The target is the putative plasmid stabilization system protein from *Treponema primitia*, possibly one domain of it.

Target sequence: MRKIIWAKHGENAFDNILKYIIENSGSINASKVYDEIIGKIELLKSERVTTRKSQELLEIGINDVFEINVKPWKIYYKILNNNKLISIQYILDTRRNIEEVLLNLVIENKI

Starting binder sequence, a 77-residue minibinder: MSDKEFKELLKKNEKLLKELFKKGYELDEKEFRKLKFASIIQDNIIKKASEDPKNRKKYEKEAEDLYEFLKKEKESQ

Folding the sequences together gives this model.
Amino acid sequence: MRKIIWAKHGENAFDNILKYIIENSGSINASKVYDEIIGKIELLKSERVTTRKSQELLEIGINDVFEINVKPWKIYYKILNNNKLISIQYILDTRRNIEEVLLNLVIENKI
Amino acid sequence: MSDKEFKELLKKNEKLLKELFKKGYELDEKEFRKLKFASIIQDNIIKKASEDPKNRKKYEKEAEDLYEFLKKEKESQ
């Protein structure tokens, strides 16, 4: 099985999403989002699971980042250590301008 | 509950969180994430109890639920 690690900016993105939902919708709704996101990430522990690459990142020359979806979130990850390691890179609210957000992350060396 | 009782409950939660994180070298990634989320909940309860006192009963309930969760986590060690 693959091991899961969190890159710094992925961890911060997840924490910020949870803080925002707690503040605006309460801890019950935040717990639901927590379970949904973690549940999707757990699927990546299987070495047989591979999702599509990010088309938006491919268009700007980044070809090693994959995505998995749980509405309204996209979870960005890399596959490392000869398919033994998943690194969670970022979590994005797809109701934002995805291309703009991803471009800024690349410029700032956060993905 | 009284202000004193509520403050004591929040202190109990902080103590349990500290104890559970002390075993950080024994926690797998999933358990670490769960405790990190519990810490975010606790911090929000503290913040909201100060900023939104008219909804105090809601935050007392959340603090009690968190306490029960943290107790169960410690008992499972």

Structures and outcomes alike are computed, each effect being read from the interface of a predicted structure, and none has been confirmed by experiment.

Here's the takeaway for F32S: binding is predicted to hold steady. The binder's F32 sits on its second helix and makes only marginal contact with the target's E11. Serine at this position has no lasting contact with the target at all. Nearby, the binder's R33 adds a salt bridge to the target's D15. Since the phenylalanine had little hold on the target to begin with, removing its ring probably costs little. The parent sequence stays as it was, with F32 in place.

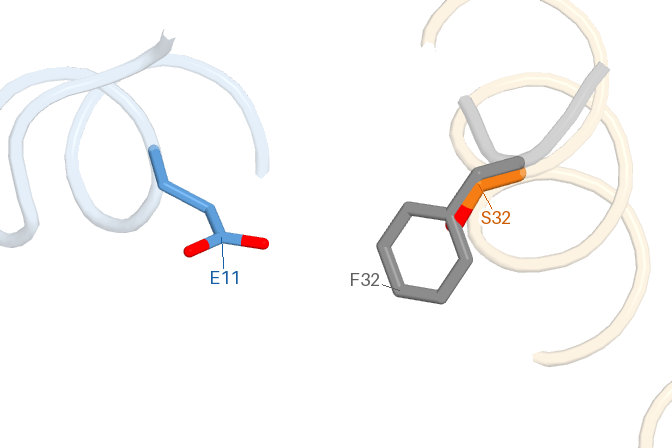
Close-up of F32S, with the old side chain in gray, the new one in orange and the target's E11 in blue. In every panel, a dashed line is a polar contact in that particular model; the text goes by what most predictions agree on, which may be fewer bonds.

Versus the parent sequence, R33Q/K34R/F37L is predicted to bind far worse. All three residues lie on the second helix. In the parent sequence, R33 packs against the target's W6, E11 and Y34 and forms a salt bridge with E11. The backbone of K34 hydrogen-bonds to the target's Y34, and F37 packs against L18, A30, S31 and Y34. The triple mutant cannot be placed reliably on the target, so its new contacts are unknown. Glutamine has no charge to pair with E11, which may contribute, but the three mutations arrive together and none can be blamed alone. The parent sequence is kept.

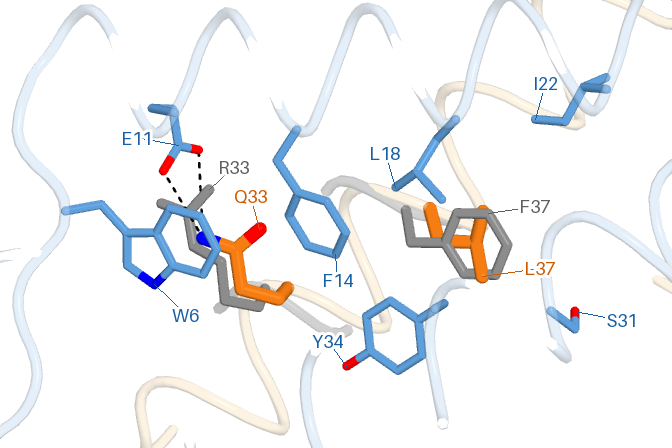
Close-up of R33Q and F37L, with the target's W6, E11, F14, L18, I22, S31 and Y34.

Bottom line on K47A: binding is predicted to be essentially unaffected. K47, further along the second helix, forms a salt bridge with the target's E23. Alanine is small and uncharged, and it leaves no steady contact there. The model therefore loses an ion pair at almost no cost, which suggests that this pair adds little to the predicted binding. K47 remains in the parent sequence.

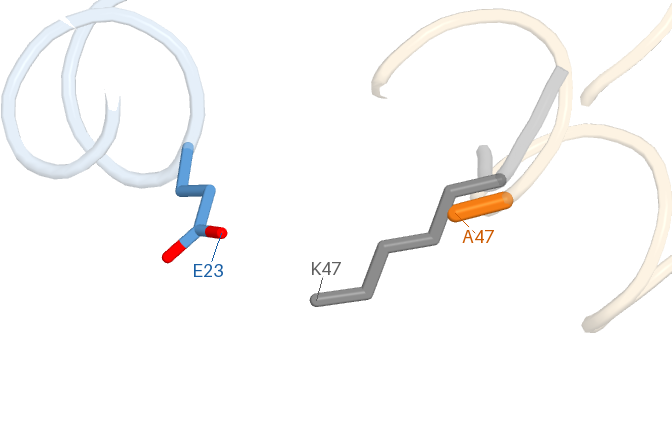
Close-up of K47A, with the target's E23.

Here F37I is examined. Binding to the target is predicted to be strongly diminished by it. F37 is the aromatic residue of the second helix that packs against the target's L18, A30, S31 and Y34. Isoleucine is also greasy, but it is smaller and has no ring, and with it the binder no longer settles into a dependable position. The likely inference is that this patch needs the size or aromatic character of phenylalanine, not just any hydrophobic side chain. F37 stays.

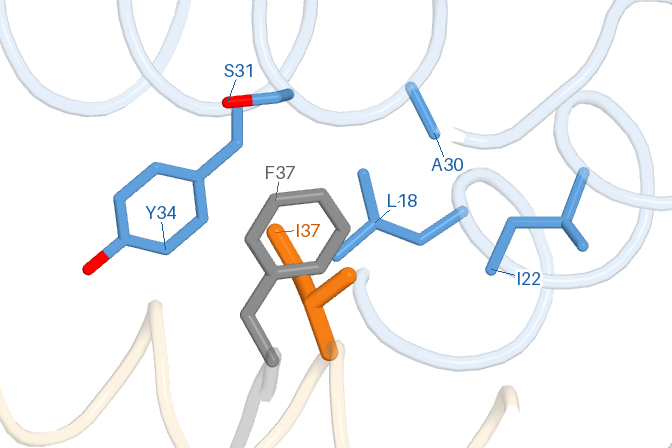
Close-up of F37I, with the target's L18, I22, A30, S31 and Y34.

Here's the takeaway for F32Y/I41V/E62Q: binding is predicted to deteriorate badly. F32 and I41 are on the second helix, where they make slight contact with the target's E11 and I22 respectively. E62 is on the third helix and hydrogen-bonds to the target's S27. With all three mutations in place, the model offers no trustworthy arrangement of the complex. E62 has the most definite contact of the three, so its loss of charge is a reasonable suspect, but this combination cannot separate the contributions. The parent sequence is unchanged.

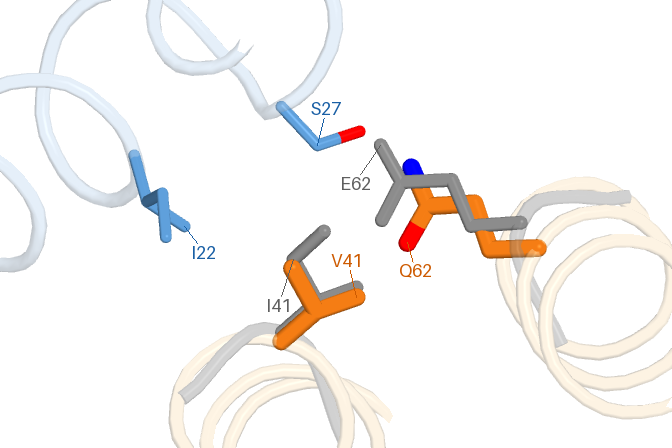
Close-up of E62Q and I41V, with the target's I22 and S27.

Versus the parent sequence, I40V/N44E/K47N is predicted to bind far worse. These positions follow one another along the second helix. I40 packs against the target's D15, K19 and I22, N44 packs against I22, and K47 pairs with E23. The mutant's position on the target is too uncertain to interpret. N44E brings a negative charge to a region that includes the target's E23, and repulsion there may play a part. I40V also trims a packing side chain, so the blame remains shared. None of the three is carried forward.

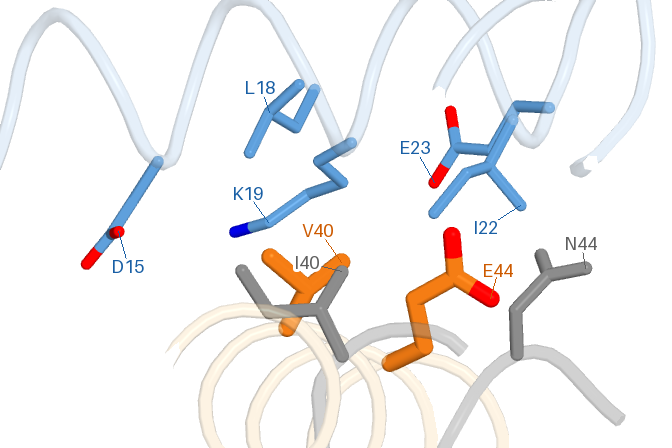
Close-up of I40V and N44E, with the target's D15, L18, K19, I22 and E23.

Bottom line on F37M: far poorer binding is predicted. The position is the same one on the second helix, where phenylalanine packs against the target's L18, A30, S31 and Y34. Methionine is long, flexible and hydrophobic but not aromatic, and the modelled complex again loses its definition. Together with F37I, this suggests that greasiness alone is not enough here and that the flat ring matters. F37 stays in the parent sequence.

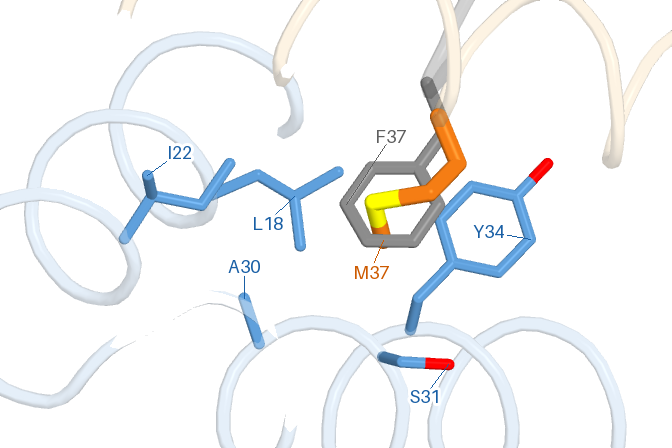
Close-up of F37M, with the target's L18, I22, A30, S31 and Y34.

Here K36R is examined. Binding to the target is predicted to be enhanced by it. K36, on the second helix, forms salt bridges with the target's E11 and D15. Arginine keeps both and also packs against D15, although it comes close to the like-charged K8 of the target. A plausible reason for the gain is that arginine's larger charged group suits this acidic pair better than lysine's. K36R is carried forward into the new parent sequence.

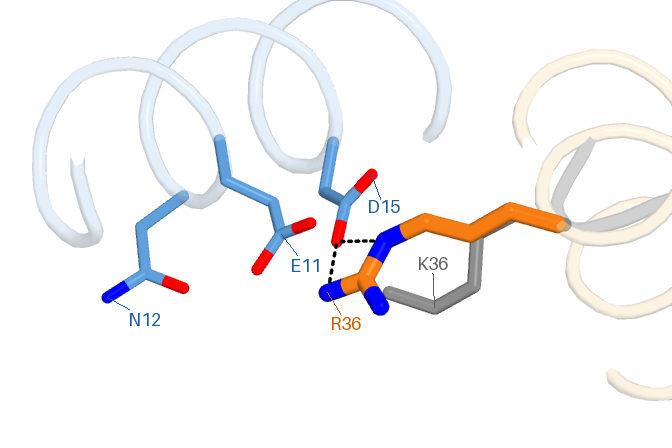
Close-up of K36R, with the target's E11, N12 and D15.

Here's the takeaway for K30N: binding is predicted to deteriorate badly. K30 lies near the start of the second helix and grazes the target's Y34 and E42. Asparagine grazes the same two residues, so the direct contacts hardly change. The visible losses are next door, where the binder's E29 gives up its packing on the target's I4 and W6 and its hydrogen bond to W6. Removing a positive charge near the acidic E42 may be unfavorable, but the contacts do not fully explain so large a drop. K30 is retained.

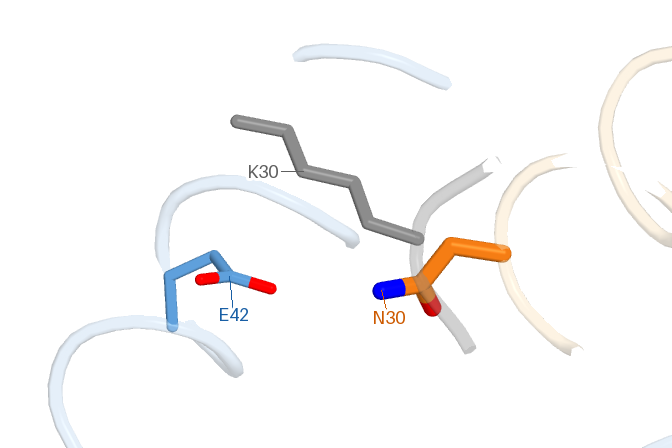
Close-up of K30N, with the target's E42.

Versus the parent sequence, R33L is predicted to bind far worse. R33 packs against the target's W6 and Y34 and forms a salt bridge with E11. Leucine still packs against W6, but the contact with Y34 and the ion pair are gone. The binder's E29 also loses its hydrogen bond to W6 and its packing on I4, and it now sits near the like-charged E11. The inference is that an uncharged side chain leaves E11 without a partner. R33 is kept.

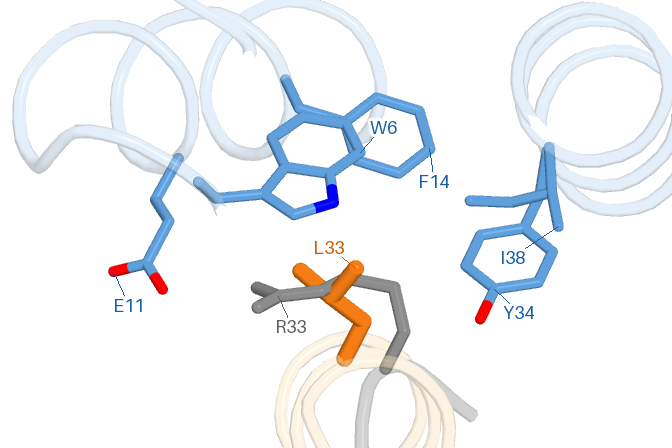
Close-up of R33L, with the target's W6, E11, F14, Y34 and I38.

Bottom line on I40L: improved binding is predicted. I40, in the middle of the second helix, packs against the target's D15, K19 and I22. Leucine keeps D15 and K19 and exchanges I22 for L18, while the binder's F37 takes up contact with I22. Leucine is the same size as isoleucine but differently branched, and that shape may share this greasy surface better with F37. I40L joins K36R in the new parent sequence.

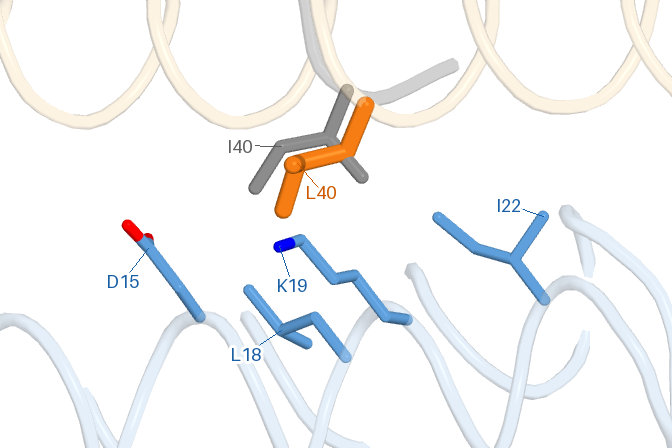
Close-up of I40L, with the target's D15, L18, K19 and I22.

Here L40V is examined. Binding to the target is predicted to be strongly diminished by it. L40 packs against the target's D15, L18 and K19. Valine is hydrophobic too, but smaller than either leucine or isoleucine, and the model can no longer dock the binder with any certainty. Too little bulk at this position is the likely reason. The parent sequence keeps L40.

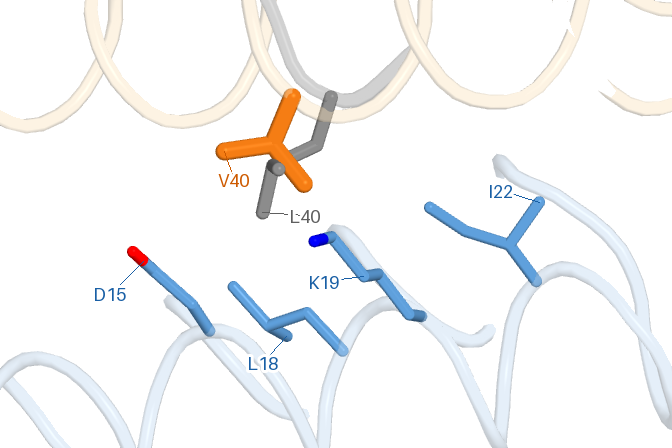
Close-up of L40V, with the target's D15, L18, K19 and I22.

Here's the takeaway for E62S: binding is predicted to deteriorate badly. E62, on the third helix, hydrogen-bonds to the target's S27. Serine is polar but much shorter and uncharged, and it only brushes S27 without keeping the bond. This probably reflects a side chain too short to hold the contact. E62 remains.

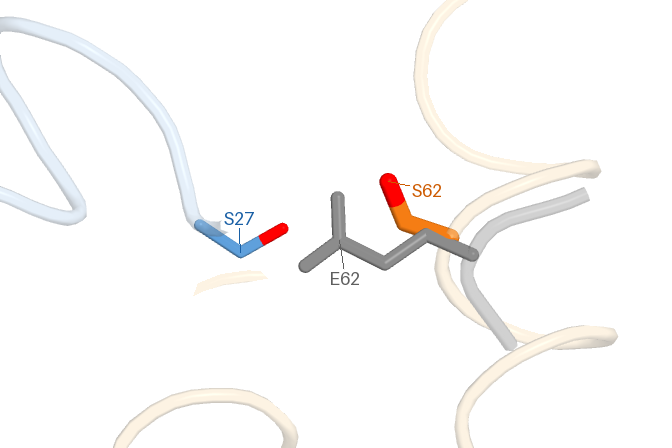
Close-up of E62S, with the target's S27.

Versus the parent sequence, E26K/F32Y/E73L is predicted to bind better. E26 is in the loop before the second helix and E73 is on the third helix; neither touches the target before or after mutation. F32, on the second helix, makes slight contact with the target's E11, and so does tyrosine. Elsewhere, the binder's R36 now packs against E11 and forms a salt bridge with it, while L40 lets go of K19. The stronger hold on E11 may account for the gain, but nothing shows which mutation produces it. All three are carried forward.

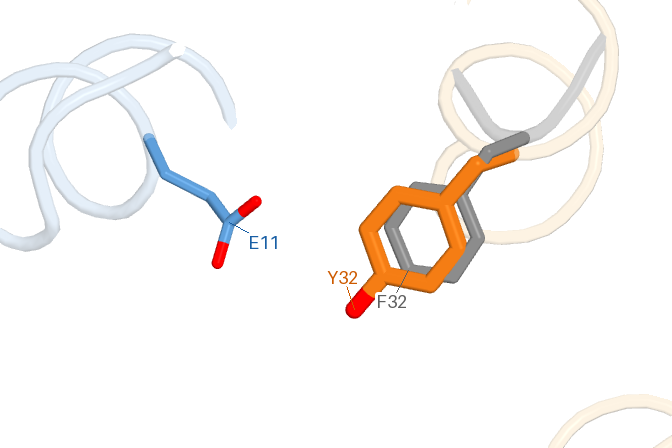
Close-up of F32Y, with the target's E11.

Bottom line on E62Y: far poorer binding is predicted. In place of the hydrogen bond from E62 to the target's S27, tyrosine makes only light contact with S27 and I28. The binder's I41 also loses its packing on S27, although E29 gains packing on I4. Tyrosine is bulky and uncharged, so it probably crowds this spot without replacing what glutamate provides. E62 stays in the parent sequence.

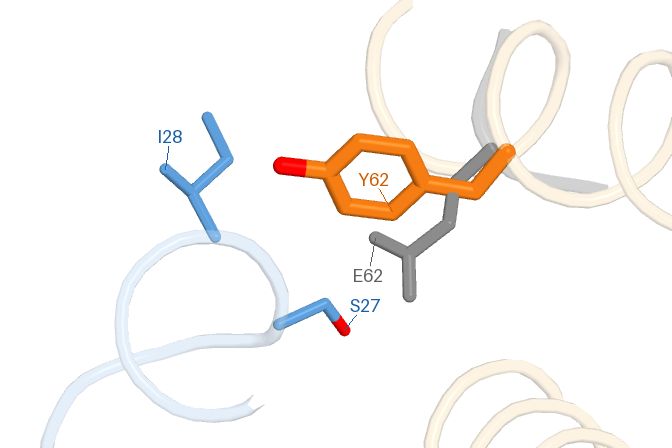
Close-up of E62Y, with the target's S27 and I28.

Here E31Q is examined. Binding to the target is predicted to be essentially unaffected by it. E31 is on the second helix but has no steady contact with the target, and neither does glutamine. Removing a charge that meets nothing on the target would be expected to matter little. The parent sequence keeps E31.

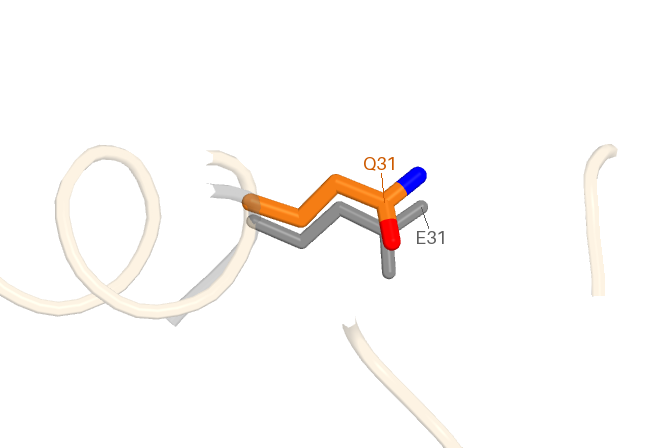
Close-up of E31Q, with no target residue close enough to be drawn.

Here's the takeaway for R33W: binding is predicted to deteriorate. Tryptophan packs more widely than arginine, reaching the target's W6, E11, F14, D15, Y34 and I38. In exchange, the salt bridge from R33 to E11 disappears, and the binder's R36 loses its own packing and salt bridge with E11. K34 also stops packing against Y34. The added aromatic surface apparently does not repay the lost charge pairing. R33 is kept.

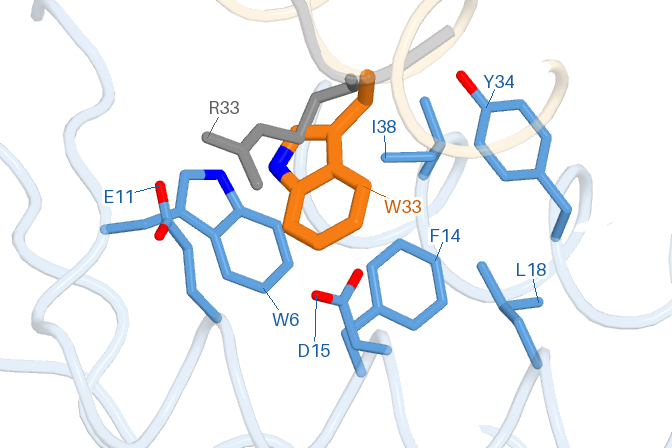
Close-up of R33W, with the target's W6, E11, F14, D15, L18, Y34 and I38.

Versus the parent sequence, K58L is predicted to bind about equally well. K58 is on the third helix, away from the target, and leucine makes no steady contact either. Exchanging a charge for a greasy side chain here has no interface contact to alter. K58 stays.

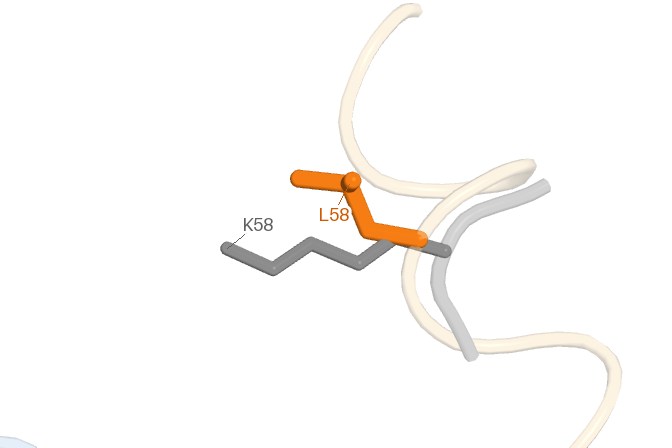
Close-up of K58L, with no target residue close enough to be drawn.

The best design overall is the parent sequence as it now stands, which carries E26K, F32Y, K36R, I40L and E73L and is predicted to bind far better than the starting binder.

Best binder sequence: MSDKEFKELLKKNEKLLKELFKKGYKLDEKEYRKLRFASLIQDNIIKKASEDPKNRKKYEKEAEDLYEFLKKLKESQ

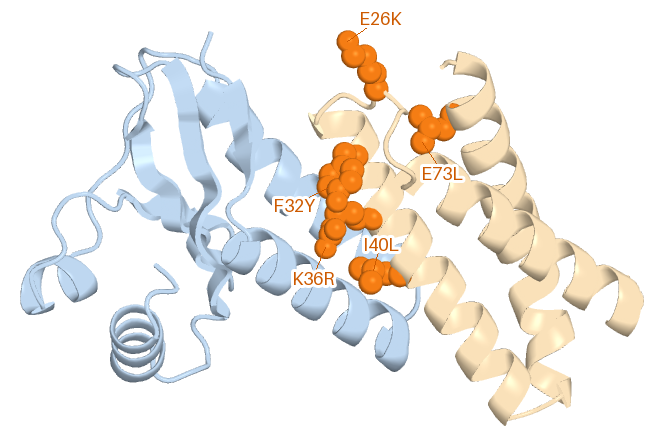
The whole final complex, with the target in pale blue, the binder in pale orange and the side chains that differ from the start as orange spheres.

For this target, the predictions favor a binder whose second helix combines positive charge with well-shaped hydrophobic packing. Position 33 wants arginine, which pairs with the target's E11 while resting on W6 and Y34; leucine and tryptophan both keep some packing but lose the charge and fare worse. Position 36 also wants a positive charge facing E11 and D15, with arginine favored over lysine.

Position 37 wants phenylalanine against L18, I22, A30, S31 and Y34. Isoleucine and methionine each fail there alone, and leucine fails in company. Position 40 wants a full-sized hydrophobic side chain, with leucine ahead of isoleucine and valine too small. On the third helix, position 62 wants glutamate to hold S27; serine and tyrosine are poor substitutes, while glutamine is tried only alongside other mutations. Lysine is favored over asparagine at position 30, though its contacts do not make the reason plain.

Other positions are more forgiving. K47 can lose its salt bridge with E23 at little predicted cost, and E31 and K58 tolerate the changes tried. F32 tolerates serine, and tyrosine there is compatible with the best design, though its own effect is never isolated. The same doubt covers E26K and E73L. The main things to avoid are uncharged replacements at 33, non-aromatic ones at 37, undersized ones at 40, and the assumption that more contact always means better predicted binding.